# Changing a minibinder against an MT-A70 family methyltransferase

The target is an MT-A70 family methyltransferase from Methylosinus sp. Sm6, possibly a single domain of it: MSEPWPFGALPPKSYDLILADPPWEYEIYSSAGKAKTPLAQYRCMPLTEIAALDVGRLARRHAWLLLWSTAPHLADALYVMRSWGFGYRSRVNWRKVFASGAPAIGLGYLVRSQDETLLIGAIGKPSSGQSFVSPFDGVRREHSRKPEELYPLIDAFAPGARRCELFARTRRPGWDYALSDELDKFEAGA

The starting design is a 64-residue minibinder: SKMKKEMEELQEKFKNGTYDEESFDKLREMNRYFQKKIDDGDDDDADLVKLFFSMLEQILIYLQ

Co-folded model of the target and the binder:
């Protein structure tokens, strides 16, 4: 009863699908070369703080969690998913492509299989529409940005779902947001 | 090696569903350890690095 509510105006127990991209402790601005620059003011969260968010408090009785992970944090992400009350169900890999849409050829499997993975977890027995196909192609952009190609796939996977995104960087119609300081900064600058 | 045996024991727990919080703690410690070897360019345990990430893929299958 005394746990803080870190999700701002988002109503509890209201979402069919939650998308999250936690700032794992090695993320974005914490590379060794940039730790002391002004751009390093965006901090990573310790794993214990991420787990303590208890994102399941946002979920309806039957809900999906889509949780971004990278190779160095895959075990962290599995732990966090469990801590948030979601059971792991599957995953889909993002295959990074050139801006032309051409796939990266050569040694791509060595990096992509451990680069970016979207874990799929569930509370209860949420229904789905069209399954994800793994991997899916998405254009590589700036470090923290996730592929725009994902969002139509989510629309097809969970049609009509009430959805929120945590740690978002880009605002989209049909989504609610929390823990998205970068989103507000970009929107204010536009 | 001790690390290889520990990996096999951990993988078995996920395979047969007997994993617990300690199992996740070990998995996270190994993930950090082997990722650091990759990031540092340390080749000493290259075979174990490959084995660990192969095990992690298999654990995802068991968790489905």
């Amino acid at each position: 009863m005394s746990e803080p509510w870190p999700f701002g105006a988002l109503p509890p127990k209201s979402y069919d699908l939650i998308l999250a991209d936690p700032p794992w402790e090695y993320e974005i601005y914490s590379s060794a070369g940039k730790a002391k620059t002004p751009l390093a003011q965006y901090r990573c969260m310790p794993l214990t703080e991420i787990a303590a968010l208890d994102v399941g408090r946002l979920a309806r009785r039957h809900a999906w969690l889509l949780l971004w992970s990278t190779a160095p944090h895959l075990a962290d992400a599995l732990y966090v998913m469990r801590s948030w009350g979601f059971g792991y169900r599957s995953r889909v890999n993002w295959r990074k492509v050139f801006a032309s849409g051409a796939p990266a050829i050569g040694l791509g499997y060595l990096v992509r299989s451990q680069d970016e993975t979207l874990l799929i977890g569930a509370i209860g027995k949420p229904s789905s529409g069209q399954s994800f196909v793994s991997p899916f192609d998405g254009v590589r952009r700036e470090h923290s940005r996730k592929p725009e190609e994902l969002y139509p796939l989510i629309d097809a996977f969970a049609p009509g779902a009430r959805r929120c995104e945590l740690f978002a960087r880009t605002r989209r119609p049909g989504w609610d947001y929390a823990l998205s300081d970068e989103l507000d900064k970009f929107e204010a600058g536009a | 090696s001790k690390m290889k045996k520990e990996m096999e024991e951990l993988q078995e727990k996920f395979k047969n569903g007997t994993y617990d919080e300690e199992s996740f703690d070990k998995l996270r410690e190994m993930n950090r350890y082997f990722q650091k070897k990759i990031d540092d360019g340390d080749d000493d345990d290259a075979d174990l690095v490959k084995l660990f990430f192969s095990m992690l893929e298999q654990i995802l299958i068991y968790l489905q």

The site on the target spans a helical surface (Leu74, Ala75, Asp76, Leu78, Tyr79, Arg82), the loop before it (Ala71, Pro72) and a nearby strand (Tyr88 to Arg91). The binder lays its second helix along the helical surface, while its third reaches the strand. All structures and binding effects here are computed, and none has been measured.

Each mutant is compared with the baseline, the best design up to that point.

## 1. Q35M/F53Y

Q: What does Q35M/F53Y do to the starting design?

A: It is predicted to be deleterious. In the baseline, binder Gln35 on helix 2 rests against target Pro72, and binder Phe53 on helix 3 grazes target Ala71. The mutant cannot be placed reliably on the target, so neither the lost amide nor the added hydroxyl can be singled out.

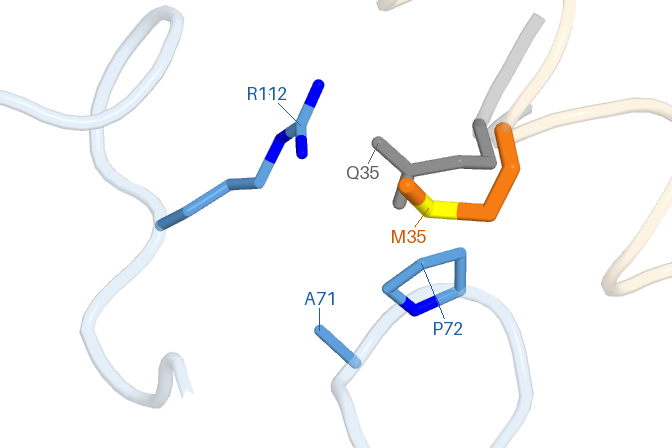
Q35M is shown near target Ala71, Pro72 and Arg112, with the old side chain gray, the new one orange and target residues blue. Dashes in these pictures mark polar contacts in a single prediction; only those that persist from model to model count as bonds in the text.

## 2. R32K/E57H

Q: How does R32K/E57H, with a change in each contacting helix, fare?

A: The calculation disfavors it. Binder Arg32 forms a salt bridge with target Asp76, as binder Glu57 does with target Arg91. Lysine keeps the positive charge on a shorter side chain, while histidine gives up the negative one. Either could disturb its pairing, but the mutant's placement is too uncertain to tell.

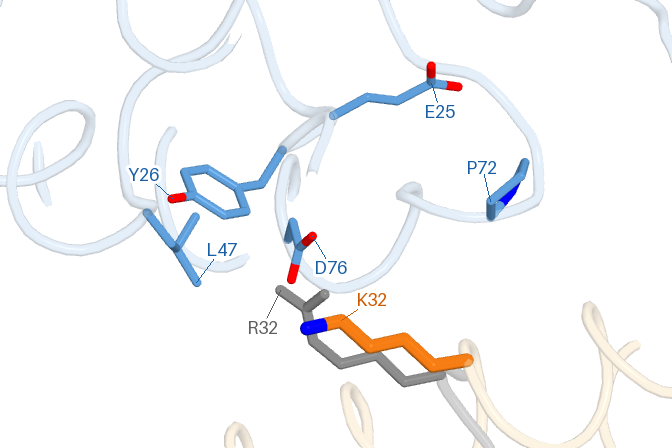
R32K is shown with target Glu25, Tyr26, Leu47, Pro72 and Asp76.

## 3. R32L

Q: What about R32L alone?

A: Predicted binding is weaker, and no dependable model of the complex emerges. Leucine cannot replace binder Arg32 in the salt bridge to target Asp76, which suggests that this pairing helps hold helix 2 in place.

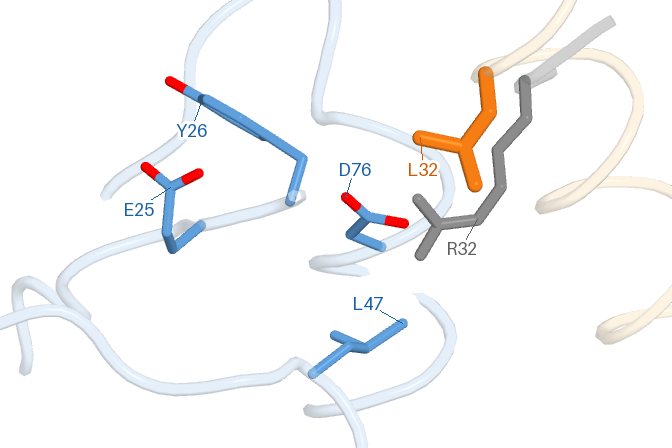
R32L is shown with target Glu25, Tyr26, Leu47 and Asp76.

## 4. E21F

Q: What follows from E21F, near the start of helix 2?

A: Predicted binding is much stronger, and this becomes the baseline. Binder Glu21 only brushes target Tyr79 and Arg82, whereas phenylalanine lies against both and against Ser83. A broad ring plausibly suits the flat faces of tyrosine and arginine.

The binder also moves. Its Asp25 meets target Tyr79, while its Leu27, Arg28 and Asn31 give up contacts with target Ala75.

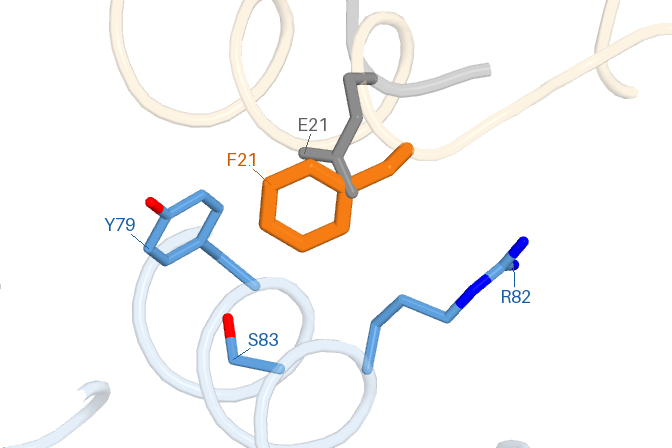
E21F is shown with target Tyr79, Arg82 and Ser83.

## 5. F21V

Q: How does F21V compare at the same position?

A: It is predicted to be highly damaging. Unlike binder Phe21, valine keeps no lasting hold on target Tyr79, Arg82 or Ser83. The binder repositions, and its Asp25 leaves target Tyr79. Being hydrophobic is apparently not enough here, since the side chain must also reach the surface.

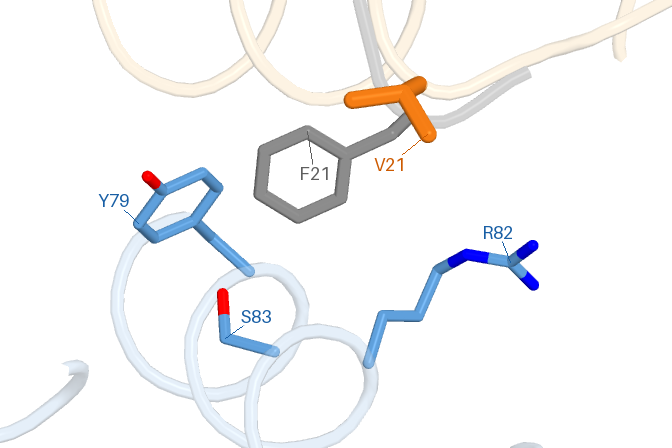
F21V is shown with target Tyr79, Arg82 and Ser83.

## 6. K36E/L48D

Q: What is the effect of adding acidic residues through K36E/L48D?

A: The pair is predicted to be neutral, and the baseline stays. Binder Lys36 on helix 2 only skims target Ser30, and glutamate makes no persistent contact. Binder position 48 on helix 3 is clear of the target as either leucine or aspartate. Distance from the main interface probably explains the tolerance.

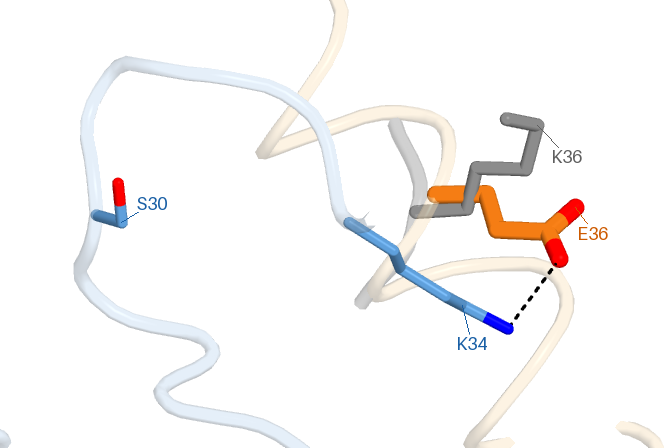
K36E is shown with target Ser30 and Lys34.

## 7. F21L/L60P

Q: How does the calculation treat F21L/L60P?

A: It strongly disfavors this mutant and finds no trustworthy arrangement for it. The binder loses the Phe21 ring that meets target Tyr79, Arg82 and Ser83, along with the Leu60 side chain that meets target Leu78, Tyr88 and Arg91. Proline may also distort helix 3, so leucine at 21 cannot be judged separately.

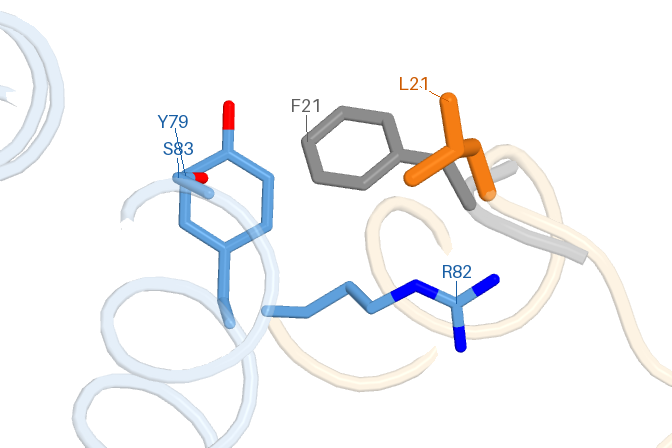
F21L, laid onto the earlier design's pose, is shown with target Tyr79, Arg82 and Ser83.

## 8. F21A

Q: What happens with F21A?

A: Predicted binding is far weaker. Alanine loses the contacts of binder Phe21, and binder Asp25 parts from target Tyr79. Binder Asn31 switches a hydrogen bond from the backbone of target Pro72 to that of Ala75, and binder Leu27 and Leu63 regain target Ala75 and Leu78, respectively. These gains apparently cannot make up for the ring.

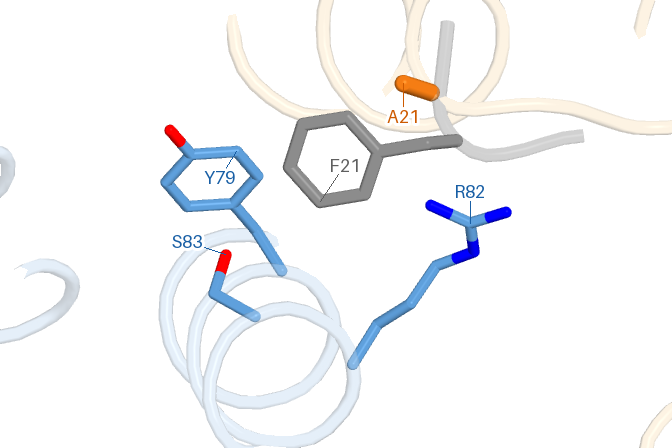
F21A is shown with target Tyr79, Arg82 and Ser83.

## 9. Y19L

Q: How does Y19L, in the loop before helix 2, turn out?

A: It is predicted to be deleterious. Binder Tyr19 has only glancing contact with target Arg82, while Leu19 hydrogen-bonds to it through the backbone. Binder Leu27 and Asn31 also regain target Ala75, and binder Leu63 regains target Leu78. These added contacts do not explain the outcome.

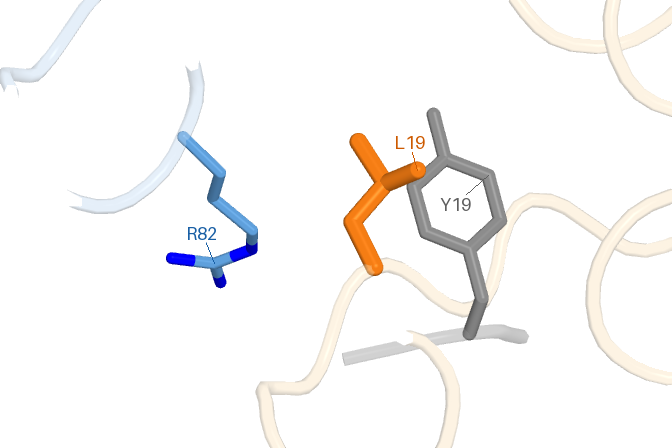
Y19L is shown with target Arg82.

## 10. L60M

Q: What does L60M do in helix 3?

A: The calculation disfavors it. Methionine keeps the contacts of binder Leu60 with target Tyr88 and Arg91 but trades Leu78 for Leu74. Binder Asn31 again moves a hydrogen bond from the backbone of target Pro72 to that of Ala75. Branched leucine may fit this hydrophobic patch more snugly than a flexible, unbranched chain.

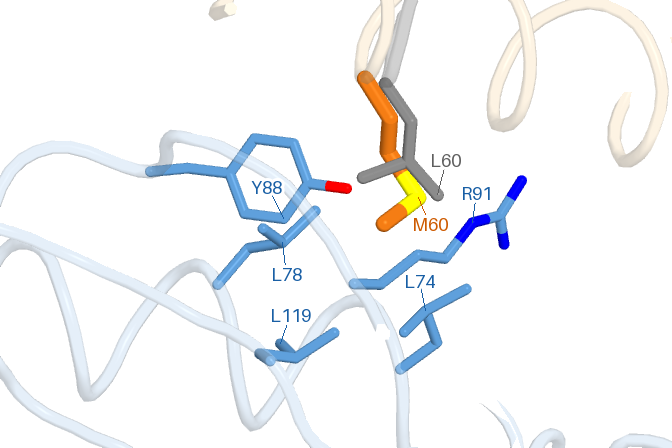
L60M is shown with target Leu74, Leu78, Tyr88, Arg91 and Leu119.

## 11. F24W

Q: What comes of enlarging a ring in helix 2 with F24W?

A: The change is predicted to be beneficial and joins the baseline. Like binder Phe24, tryptophan sits against target Leu78, Tyr79 and Arg82, and its larger ring probably covers them more fully.

As the binder resettles, its Tyr19 comes against target Arg82, and its Leu27 and Arg28 return to target Ala75. Binder Phe21 lets go of target Arg82 and Ser83 but keeps Tyr79, which binder Asp25 leaves. The benefit may lie partly in this rearrangement.

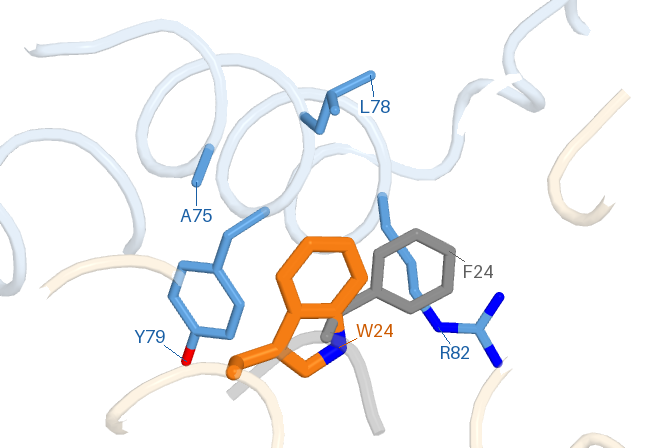
F24W is shown with target Ala75, Leu78, Tyr79 and Arg82.

## 12. E57R

Q: What is the result of reversing a charge in helix 3 with E57R?

A: Predicted binding is much weaker. The salt bridge from binder Glu57 to target Arg91 disappears, and the new arginine hardly reaches its former partner. Losing an attraction and bringing like charges together is the likely cause.

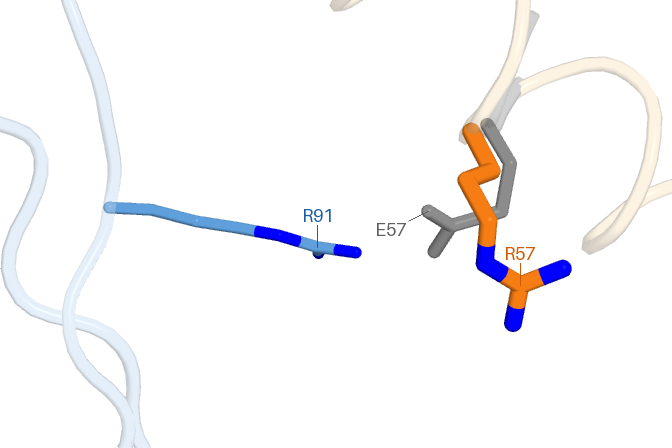
E57R is shown with target Arg91.

## 13. Y19L/Q64F

Q: How does Y19L/Q64F fare on this baseline?

A: It is predicted to be severely damaging. Binder Tyr19 now both rests on and hydrogen-bonds to target Arg82. The binder's last residue, Gln64, lies against target Tyr88 and hydrogen-bonds to the backbone of Arg89. Neither new side chain can form such bonds, but with no reliable model of this complex, their shares of the loss are unknown.

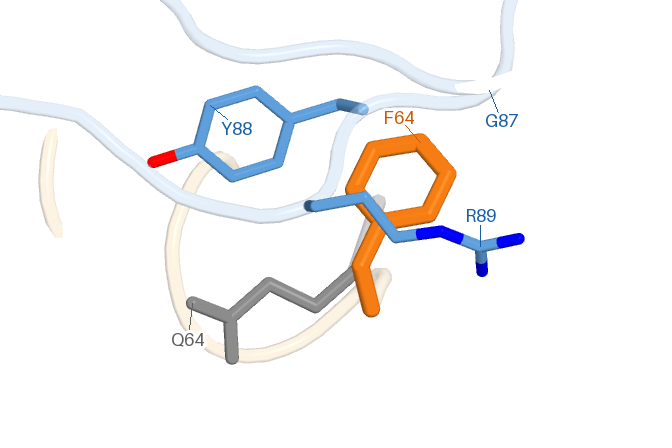
Q64F is shown with target Gly87, Tyr88 and Arg89.

## 14. W24N/L60W

Q: What if W24N/L60W shrinks one side chain and enlarges another?

A: The calculation heavily disfavors the pair, and the mutant's position on the target is unresolved. Binder Trp24 and Leu60 both contact target Leu78 in the baseline. Small, polar asparagine may leave it and Tyr79 poorly covered, while tryptophan at 60 may crowd target Tyr88 and Arg91. Either could account for the loss.

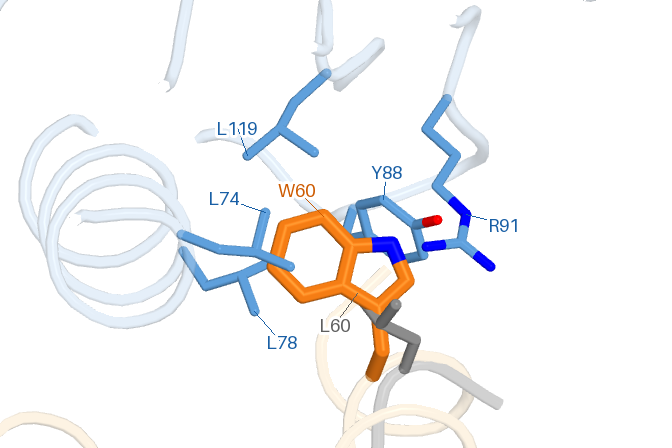
L60W, laid onto the earlier design's pose, is shown with target Leu74, Leu78, Tyr88, Arg91 and Leu119.

## 15. Q64Y

Q: What does Q64Y do at the binder's C-terminus?

A: Predicted binding is weaker. Tyrosine leans on target Arg89 but loses both the hydrogen bond of binder Gln64 to that residue's backbone and its contact with target Tyr88. Binder Leu63 also leaves target Tyr88, although binder Arg32 picks up target Pro72. A slim amide seems to suit this strand better than a ring, which also fits the mutant containing Q64F.

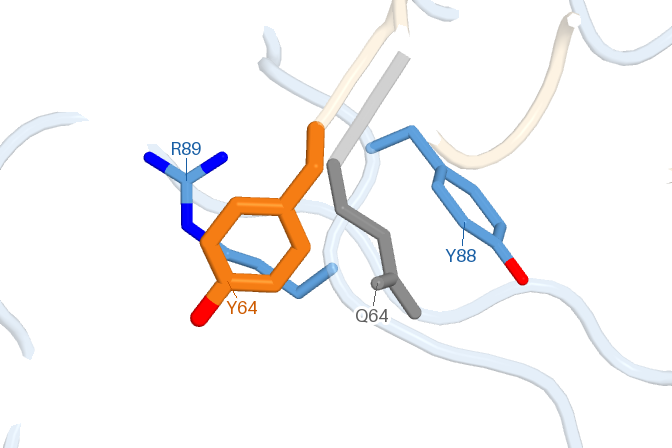
Q64Y is shown with target Tyr88 and Arg89.

## 16. E29K/I38V

Q: What do the helix 2 changes E29K/I38V do together?

A: They are predicted to be advantageous, and both enter the baseline. Binder position 29 has no consistent contact as glutamate or lysine. Binder Ile38 sits against target Val111, whereas the smaller valine just brushes target Arg112. The contacts offer no clear reason for the gain, and neither change can be credited alone.

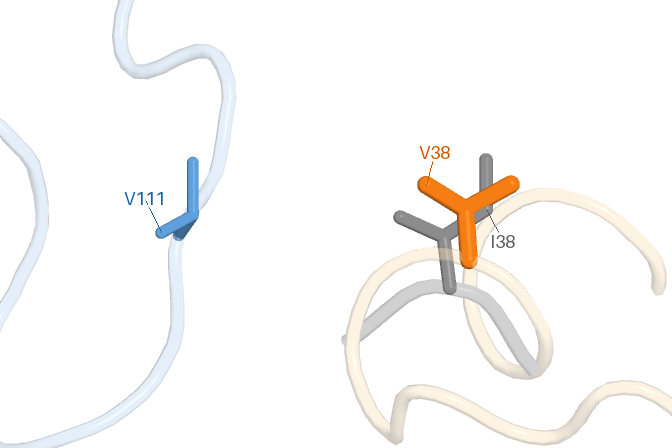
I38V is shown with target Val111.

## 17. E57R

Q: How does E57R behave with Lys29 and Val38 in the binder?

A: It is predicted to be deleterious, though by a smaller margin than before. Arginine again replaces the salt bridge between binder Glu57 and target Arg91 with a marginal contact. The same direction in both backgrounds supports a preference for negative charge here.

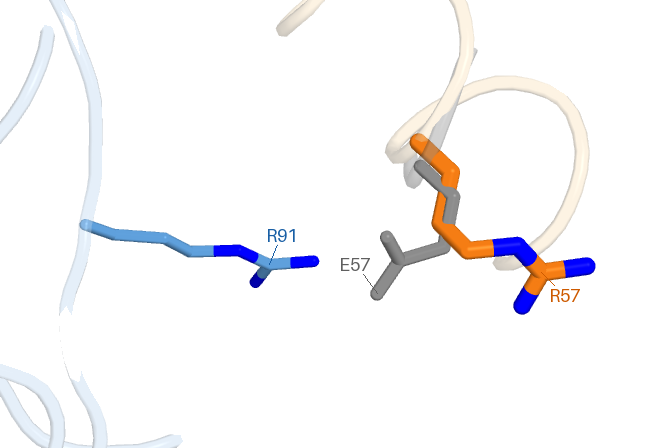
E57R is shown beside target Arg91.

## The resulting design

The best design overall carries E21F/F24W/E29K/I38V. Its predicted binding is far stronger than that of the starting design, and its interface is modelled with confidence.

Its sequence is: SKMKKEMEELQEKFKNGTYDFESWDKLRKMNRYFQKKVDDGDDDDADLVKLFFSMLEQILIYLQ

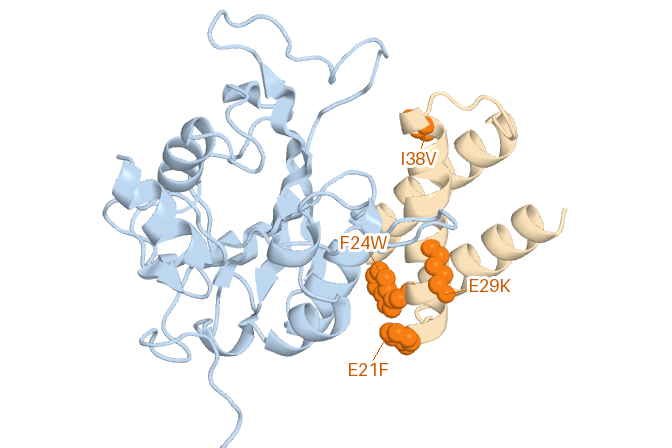
The whole final complex is shown with the target pale blue, the binder pale orange and the side chains that differ from the start as orange spheres.

## What this target wants from a binder

The predictions favor aromatic side chains over target Leu78, Tyr79 and Arg82: phenylalanine at binder position 21, tryptophan at 24 and tyrosine at 19. They favor leucine at binder position 60, against target Leu78, Tyr88 and Arg91. Binder Leu27, Leu56 and Leu63 add hydrophobic contacts, though these were never varied.

Around this core, the predictions favor complementary charges, with binder Arg32 facing target Asp76 and binder Glu57 facing target Arg91. Binder Gln64 supplies a hydrogen bond to the backbone of target Arg89. Binder Arg28 also pairs with target Asp76, and binder Asn31 bonds to the backbone of target Ala71, Leu74 and Ala75, but alternatives to these are untested. At the binder's margins, Lys29 and Val38 are favored as a pair, and acidic residues at 36 and 48 are tolerated together.

The predictions argue against small side chains at binder position 21, leucine at 19 or 32, arginine at 57, methionine at 60 and tyrosine at 64. Proline or tryptophan at 60 and asparagine at 24 also warrant caution, though each appears only alongside another change.